A minibinder against a mycobacterial DUF4333 protein

The target was a DUF4333 domain-containing protein from Mycobacteriaceae: MSTQMSRLTVLALAGLLLSGCEANVSLGSSSPELAKAKLEQGLTDGIRDKTGVTLTGATCDGPLKGQKGATQRCAVVDAEGRTIDVTVMATDVQGSQIAFNWKVDDRPAGSAA

The starting binder had 72 residues: GPPPLTPEDERLVEYYLSDPRALIQFAAYVAAGNPEAMRPFVGWGFDDSPEARARYRRIDAAIRERLAARRQ

Computed backbone of the complex, before any changes:
């Protein structure tokens, strides 16, 4: 398998530079999360960037928690109106930056068949 | 150049290019950056032989080449 080397880190930002020099002060922390709308946009952009497929819609059930391995259910809609269910998973968390990938769900019996 | 695909592998390539579910999942395998990520996609089971890996690399390369040609 020839590997396209692009990883799905489209929402990751380079905040690490700040933490290396100035941010050693320990403060109370909140669990970061990727807001629903940002997750939907990142999923749409990631699929388009990798495949050229332009989605007409992307709807997630909620945000993606900033814990490696956290998942969220989403549905994307292609240009022909077909709904494709996907599960996104956080693959890396660096401070407030959350990277994710996705997997197309198996078709559920007796539903969107 | 690379060896030609078998007729079976050509049909598999055309399936990925014609089915948006397959194509969207292929993008996830690309994003993982792992040559073996195609394994569940092309039905390897868990065959890690050098011959199986070479076959899957040829299929992956063919899909990527044809996707690139589509965008032009």
């Amino acid at each position: 398998m020839s590997t396209q080397m692009s990883r799905l880190t489209v929402l990751a930002l380079a905040g690490l530079l700040l933490s290396g020099c100035e941010a050693n002060v320990s403060l109370g922390s909140s669990s970061p999360e990727l807001a629903k709308a940002k997750l939907e946009q990142g999923l749409t952009d990631g699929i388009r960037d990798k495949t050229g497929v332009t989605l007409t819609g992307a709807t997630c059930d909620g945000p993606l928690k900033g814990q490696k391995g956290a998942t969220q259910r989403c549905a994307v809609v292609d240009a022909e109106g077909r709904t494709i269910d996907v599960t996104v998973m956080a693959t890396d968390v660096q401070g407030s930056q959350i990277a994710f990938n996705w997997k197309v769900d198996d078709r559920p019996a007796g539903s969107a068949a | 150049g690379p060896p030609p695909l078998t007729p079976e592998d050509e049909r598999l390539v055309e399936y990925y290019l014609s089915d948006p579910r397959a194509l969207i999942q292929f993008a996830a395998y690309v994003a993982a950056g792992n040559p073996e990520a195609m394994r569940p996609f092309v039905g390897w089971g868990f065959d890690d032989s050098p011959e199986a890996r070479a076959r899957y690399r040829r299929i992956d390369a063919a899909i990527r080449e044809r996707l690139a040609a589509r965008r032009q």

All structures and binding outcomes here were predicted by computer, and none was measured.

The first mutant carried R71Y, in the fourth helix of a binder that had no reliably placed complex. With this mutation, the complex was predicted to form about as readily as before. Its arrangement remained uncertain, and the starting sequence stayed as the working design.

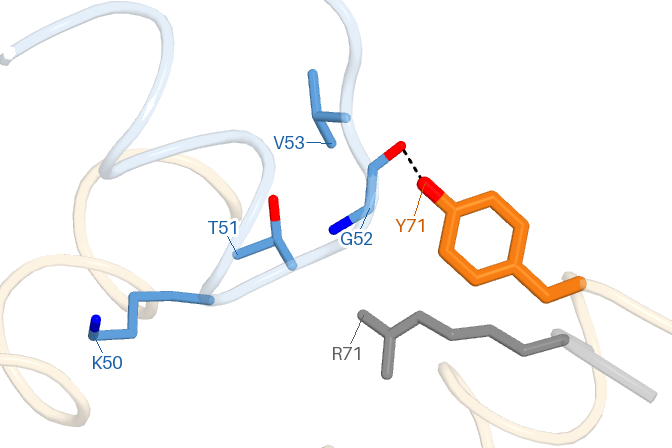
R71Y is shown near target K50, T51, G52 and V53, with the old side chain gray, the new one orange and target residues blue. In every panel, a dashed line is a polar contact in that particular model; the text follows the consensus of the predictions, so the two can differ.

A27N changed a second-helix alanine whose contacts were likewise unknown. This variant engaged the target less strongly in the model than the working design did, and was dropped. No dependable structure emerged to explain why.

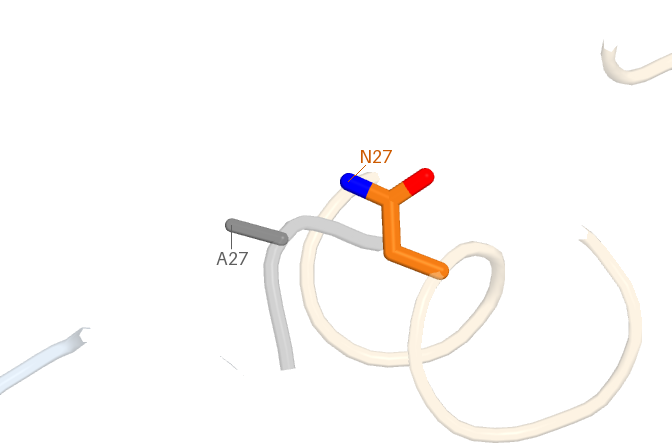
A27N is shown with the old binder laid onto the new pose and no target residue close enough to draw.

D60L replaced a fourth-helix aspartate, again without assignable contacts. The mutation was predicted to leave the binder far better able to bind, and the mutant became the working design. The complex now had a defined arrangement, with L60 grazing target K50. So slight a contact hardly explained the gain, although leucine may also have steadied the helix, which aspartate tends to weaken.

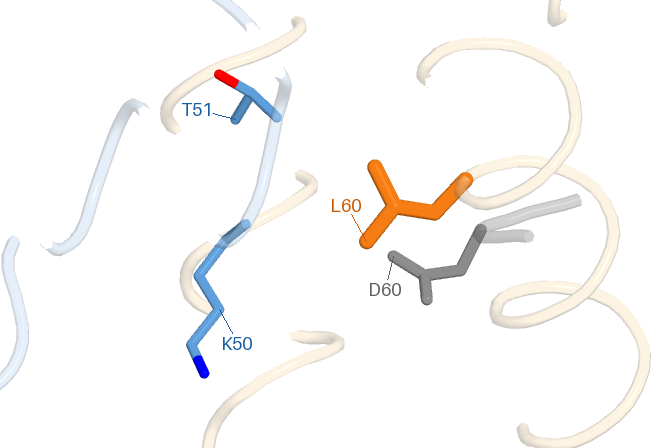
D60L is shown near target K50 and T51, with the old binder laid onto the new pose.

The next mutant combined A37L, in the third helix, with L60D. A37 had brushed target M89, and L60 target K50. The variant was computed to bind less tightly than the working design and was discarded. Its placement became uncertain again, as returning to aspartate would suggest, but the effect of A37L could not be separated.

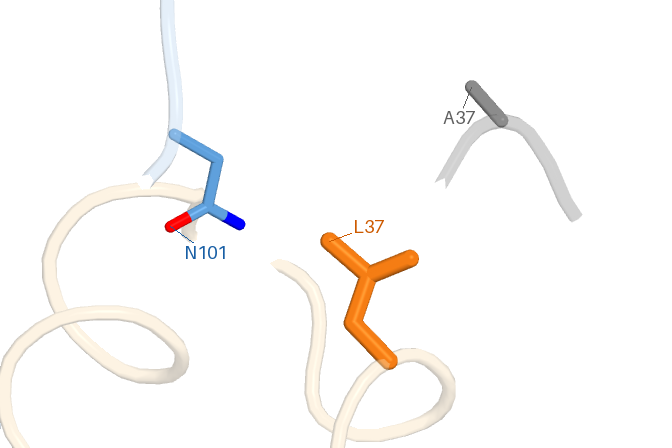
A37L is shown near target N101, with the variant laid onto the earlier pose.

A31G and F41W were made together. A31, in the second helix, had rested on target K50, and F41, in the third, on target T71, M89 and K103. With both mutations, the complex was expected to form more readily, and both were kept. G31 only skimmed K50, while W41 lay against target T87, M89 and K103. Binder L67 gained contact with target V53, and binder R21 lost its packing on target R107. The broad indole may have covered the target's strands better, though neither mutation was tested alone.

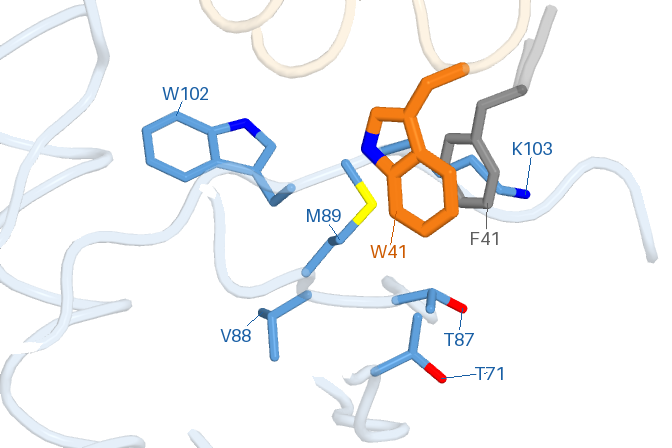
F41W is shown near target T71, T87, M89 and K103, with the old binder laid onto the new pose.

R64L replaced a fourth-helix arginine that lay against target K50 and T51. The variant's predicted engagement was far weaker than the working design's, and it was dropped. No reliable placement remained. Arginine's long, flexible chain and polar tip may have suited this polar helix end in a way leucine could not.

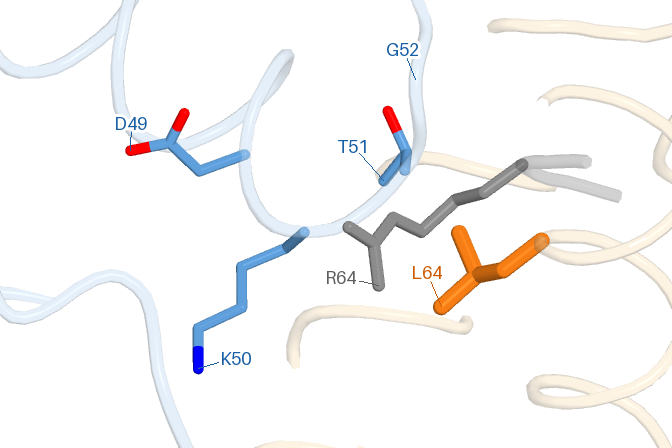
R64L is shown near target D49, K50, T51 and G52.

I63E and R71M altered the same helix, where I63 had grazed target T51 and R71 had hydrogen-bonded to the backbone of target G52. The pair was predicted to leave the binder far less able to bind, and was not kept. The complex lost its defined arrangement. Methionine cannot donate arginine's hydrogen bond, and glutamate put charge in place of a hydrocarbon, so either could have contributed.

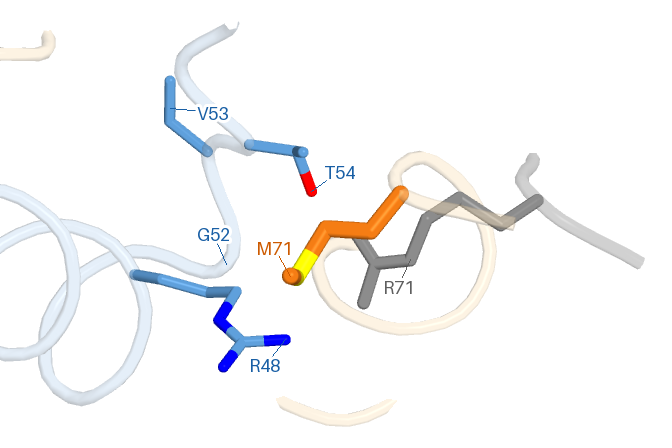
R71M is shown near target R48, G52, V53 and T54, with the variant laid onto the earlier pose.

G33T changed a loop glycine with no persistent target contact. This mutant was modelled as binding less tightly than the working design and was set aside. Threonine found no lasting partner either, and binder V42 lost contact with target K103. A branched residue may have restricted the loop leading into the third helix.

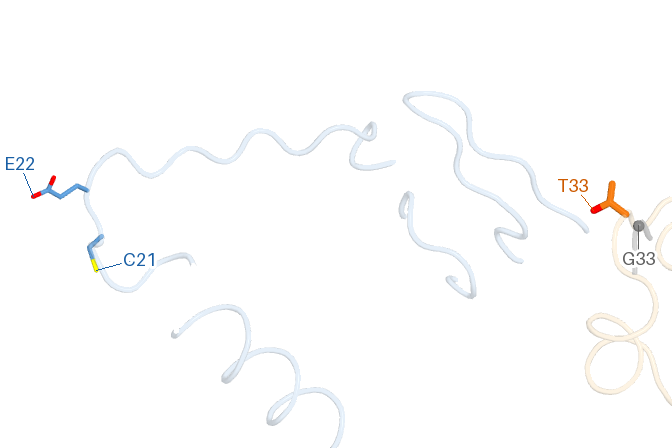
G33T is shown near target C21 and E22.

Q25L replaced a second-helix glutamine that hydrogen-bonded to the backbone of target V104. With leucine there, the complex was predicted to form far less readily, so glutamine stayed. The mutant could not be placed with confidence, plausibly because a hydrocarbon side chain cannot satisfy a strand's polar backbone.

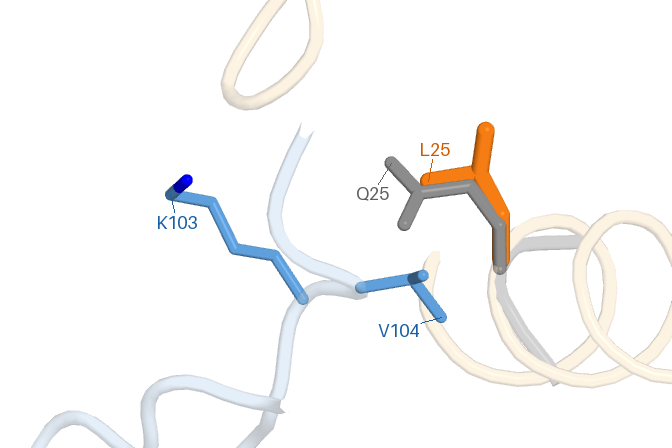
Q25L is shown near target K103 and V104, with the variant laid onto the earlier pose.

Q25N was paired with A28G. Alongside Q25's bond to target V104, A28 had made a backbone hydrogen bond to target N101 and rested on target W102. In the model, this variant engaged the target more strongly than the working design did, and replaced it. N25 kept the bond and also packed against V104, while G28 touched its partners only lightly. The binder shifted, bringing its P40 and W44 onto target K103 and its L60 onto target T51, while its I24, M38 and W41 lost packing on target W102, N101 and T87, respectively. The shorter residues may have let the helix settle closer, but their contributions were not separated.

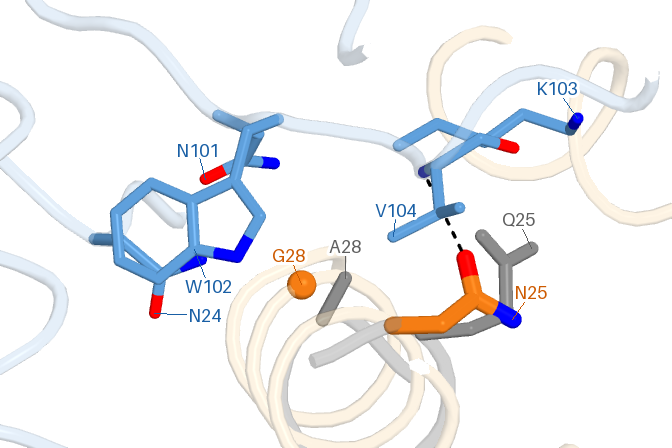
Q25N and A28G are shown near target N101, W102, K103 and V104.

R21Y changed a second-helix arginine that lay on target I84 and V104 and hydrogen-bonded to the backbone of target D105. The mutation was expected to leave the binder far less able to bind, and was rejected. Tyrosine kept both nonpolar contacts without the bond, and the binder moved. Its rigid ring may have fitted poorly here.

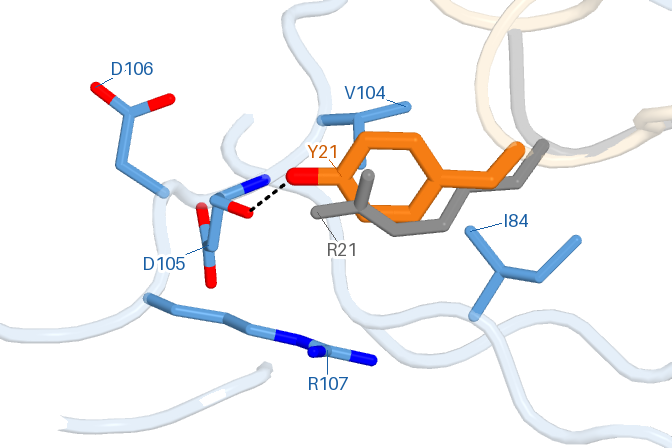
R21Y is shown near target I84, V104, D105 and R107.

N34W replaced a loop asparagine that had no regular partner on the target. The variant was computed to bind less tightly than the working design and was dropped. Tryptophan also made no stable contact, but the binder shifted, its P40 and W44 leaving target K103 and its R21 approaching the like-charged target R107. The cost was probably indirect.

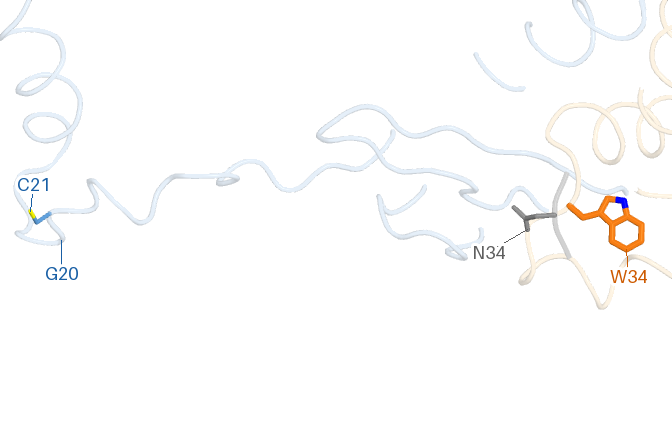
N34W is shown near target G20 and C21.

R21V again replaced the arginine touching target I84, V104 and D105. With valine, the complex was predicted to form less readily, and the working design stood. V21 packed against target I84, V104 and R107 without the hydrogen bond. As the binder moved, its D19 gained a salt bridge to target R107, but its P40, L60 and L67 lost contacts. Branching next to the backbone may have suited this helical site poorly.

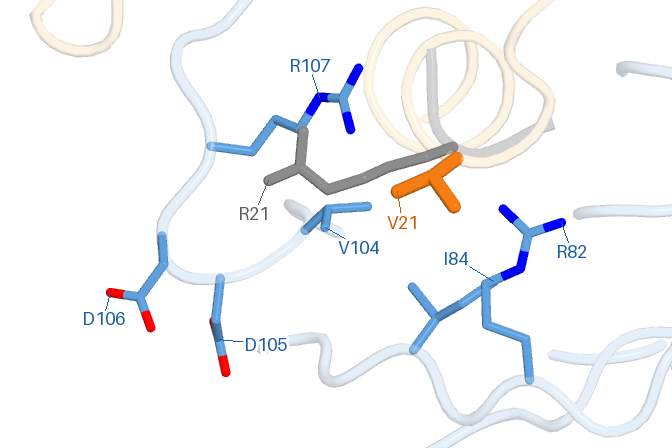
R21V is shown near target I84, V104, D105 and R107.

R64Y put a ring in place of the arginine lying on target K50 and T51. Its modelled engagement was far weaker than the working design's, and it was discarded. Y64 made no lasting contact, and the shifted binder lost packing at P40, L60 and L67. As with leucine, the replacement apparently lacked arginine's flexible reach.

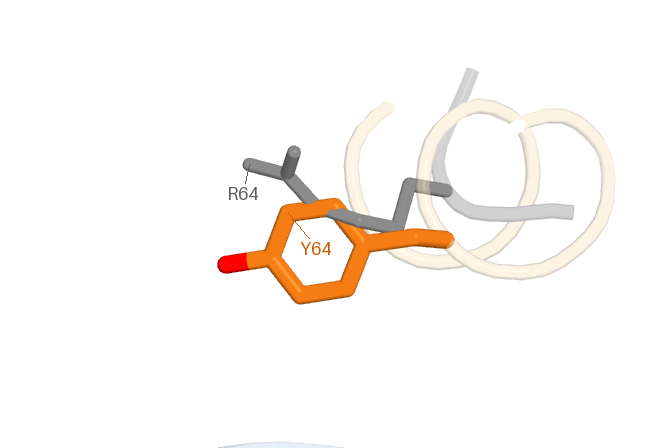
R64Y is shown with the old binder laid onto the new pose and no target residue close enough to draw.

R21S shortened the residue that met target I84, V104 and D105. This mutation was predicted to leave the binder far better able to bind, and was carried forward. The binder shifted, and serine packed only against target I84. The bond to D105 was therefore dispensable, and a small, unbranched residue may have allowed a better overall fit than arginine, tyrosine or valine.

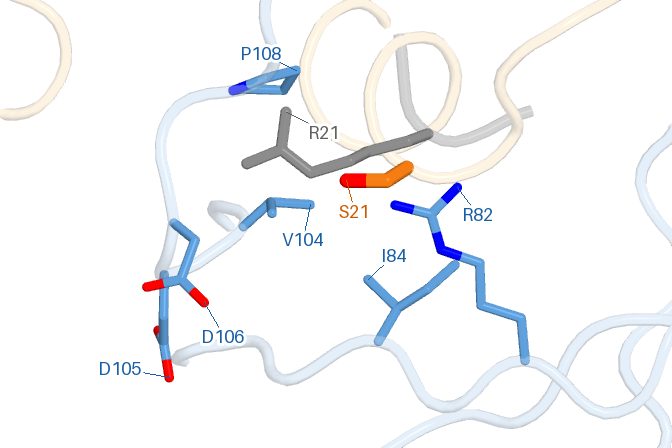
R21S is shown near target I84, V104, D105 and P108.

S21Q was combined with F46I. S21 had rested on target I84, and the loop residue F46 had brushed target S111. The variant was computed to bind far less tightly than the working design and was not kept. Q21 reached target I84 and V104, while I46 had no consistent partner. The repositioned binder gained third-helix contacts, but its L12, Y15 and A22 lost packing on target A113, G110 and P108, respectively. Either mutation could have loosened the hold on the target's C-terminal loop.

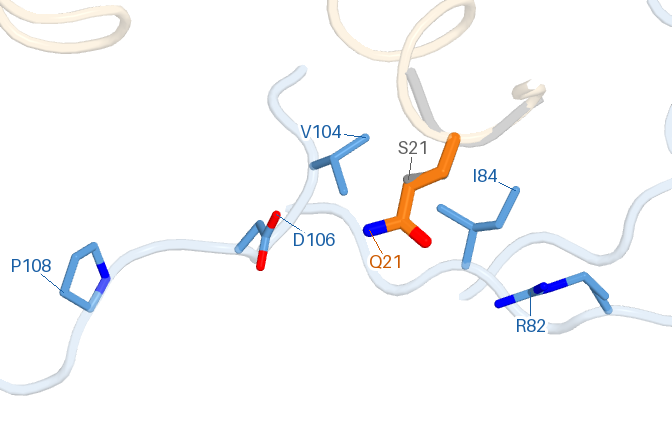
S21Q is shown near target R82, I84, V104 and P108.

The best design carried R21S, Q25N, A28G, A31G, F41W and D60L, and was predicted to bind far better than the start, with a confidently modelled interface: GPPPLTPEDERLVEYYLSDPSALINFAGYVGAGNPEAMRPWVGWGFDDSPEARARYRRILAAIRERLAARRQ

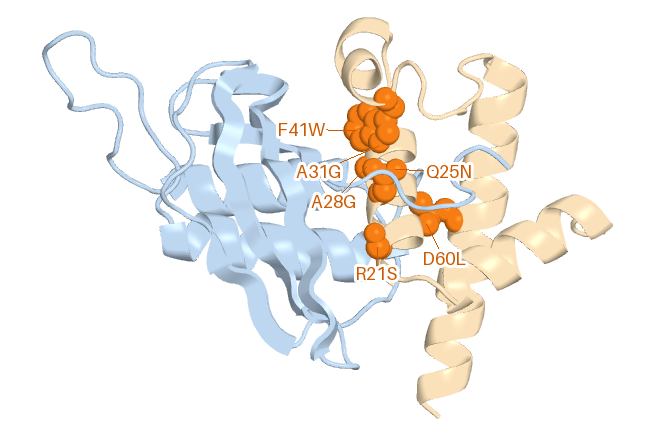
The final complex is shown with the target pale blue, the binder pale orange and side chains that differ from the start as orange spheres.

The predictions favored a second helix fitted closely to the target's strands. This meant a small serine at binder position 21 against target I84, and an amide at 25 bonding to the backbone of target V104. Binder G28 made a backbone hydrogen bond to target N101, and the broad W41 covered target W102 and K103, though these, like N25 and G31, arrived only in paired mutations. The fourth helix was best served by leucine at 60 and arginine at 64, by target K50 and T51, with binder R71 bonding to the backbone of target G52. Among untested binder positions, nonpolar L23 and I24 met target V53 and I47, while L12, Y15, A22 and W44 held the C-terminal loop. The predictions disfavored large or branched residues at 21, leucine at 25, aspartate at 60, leucine or tyrosine at 64, and added bulk at loop positions 33 and 34.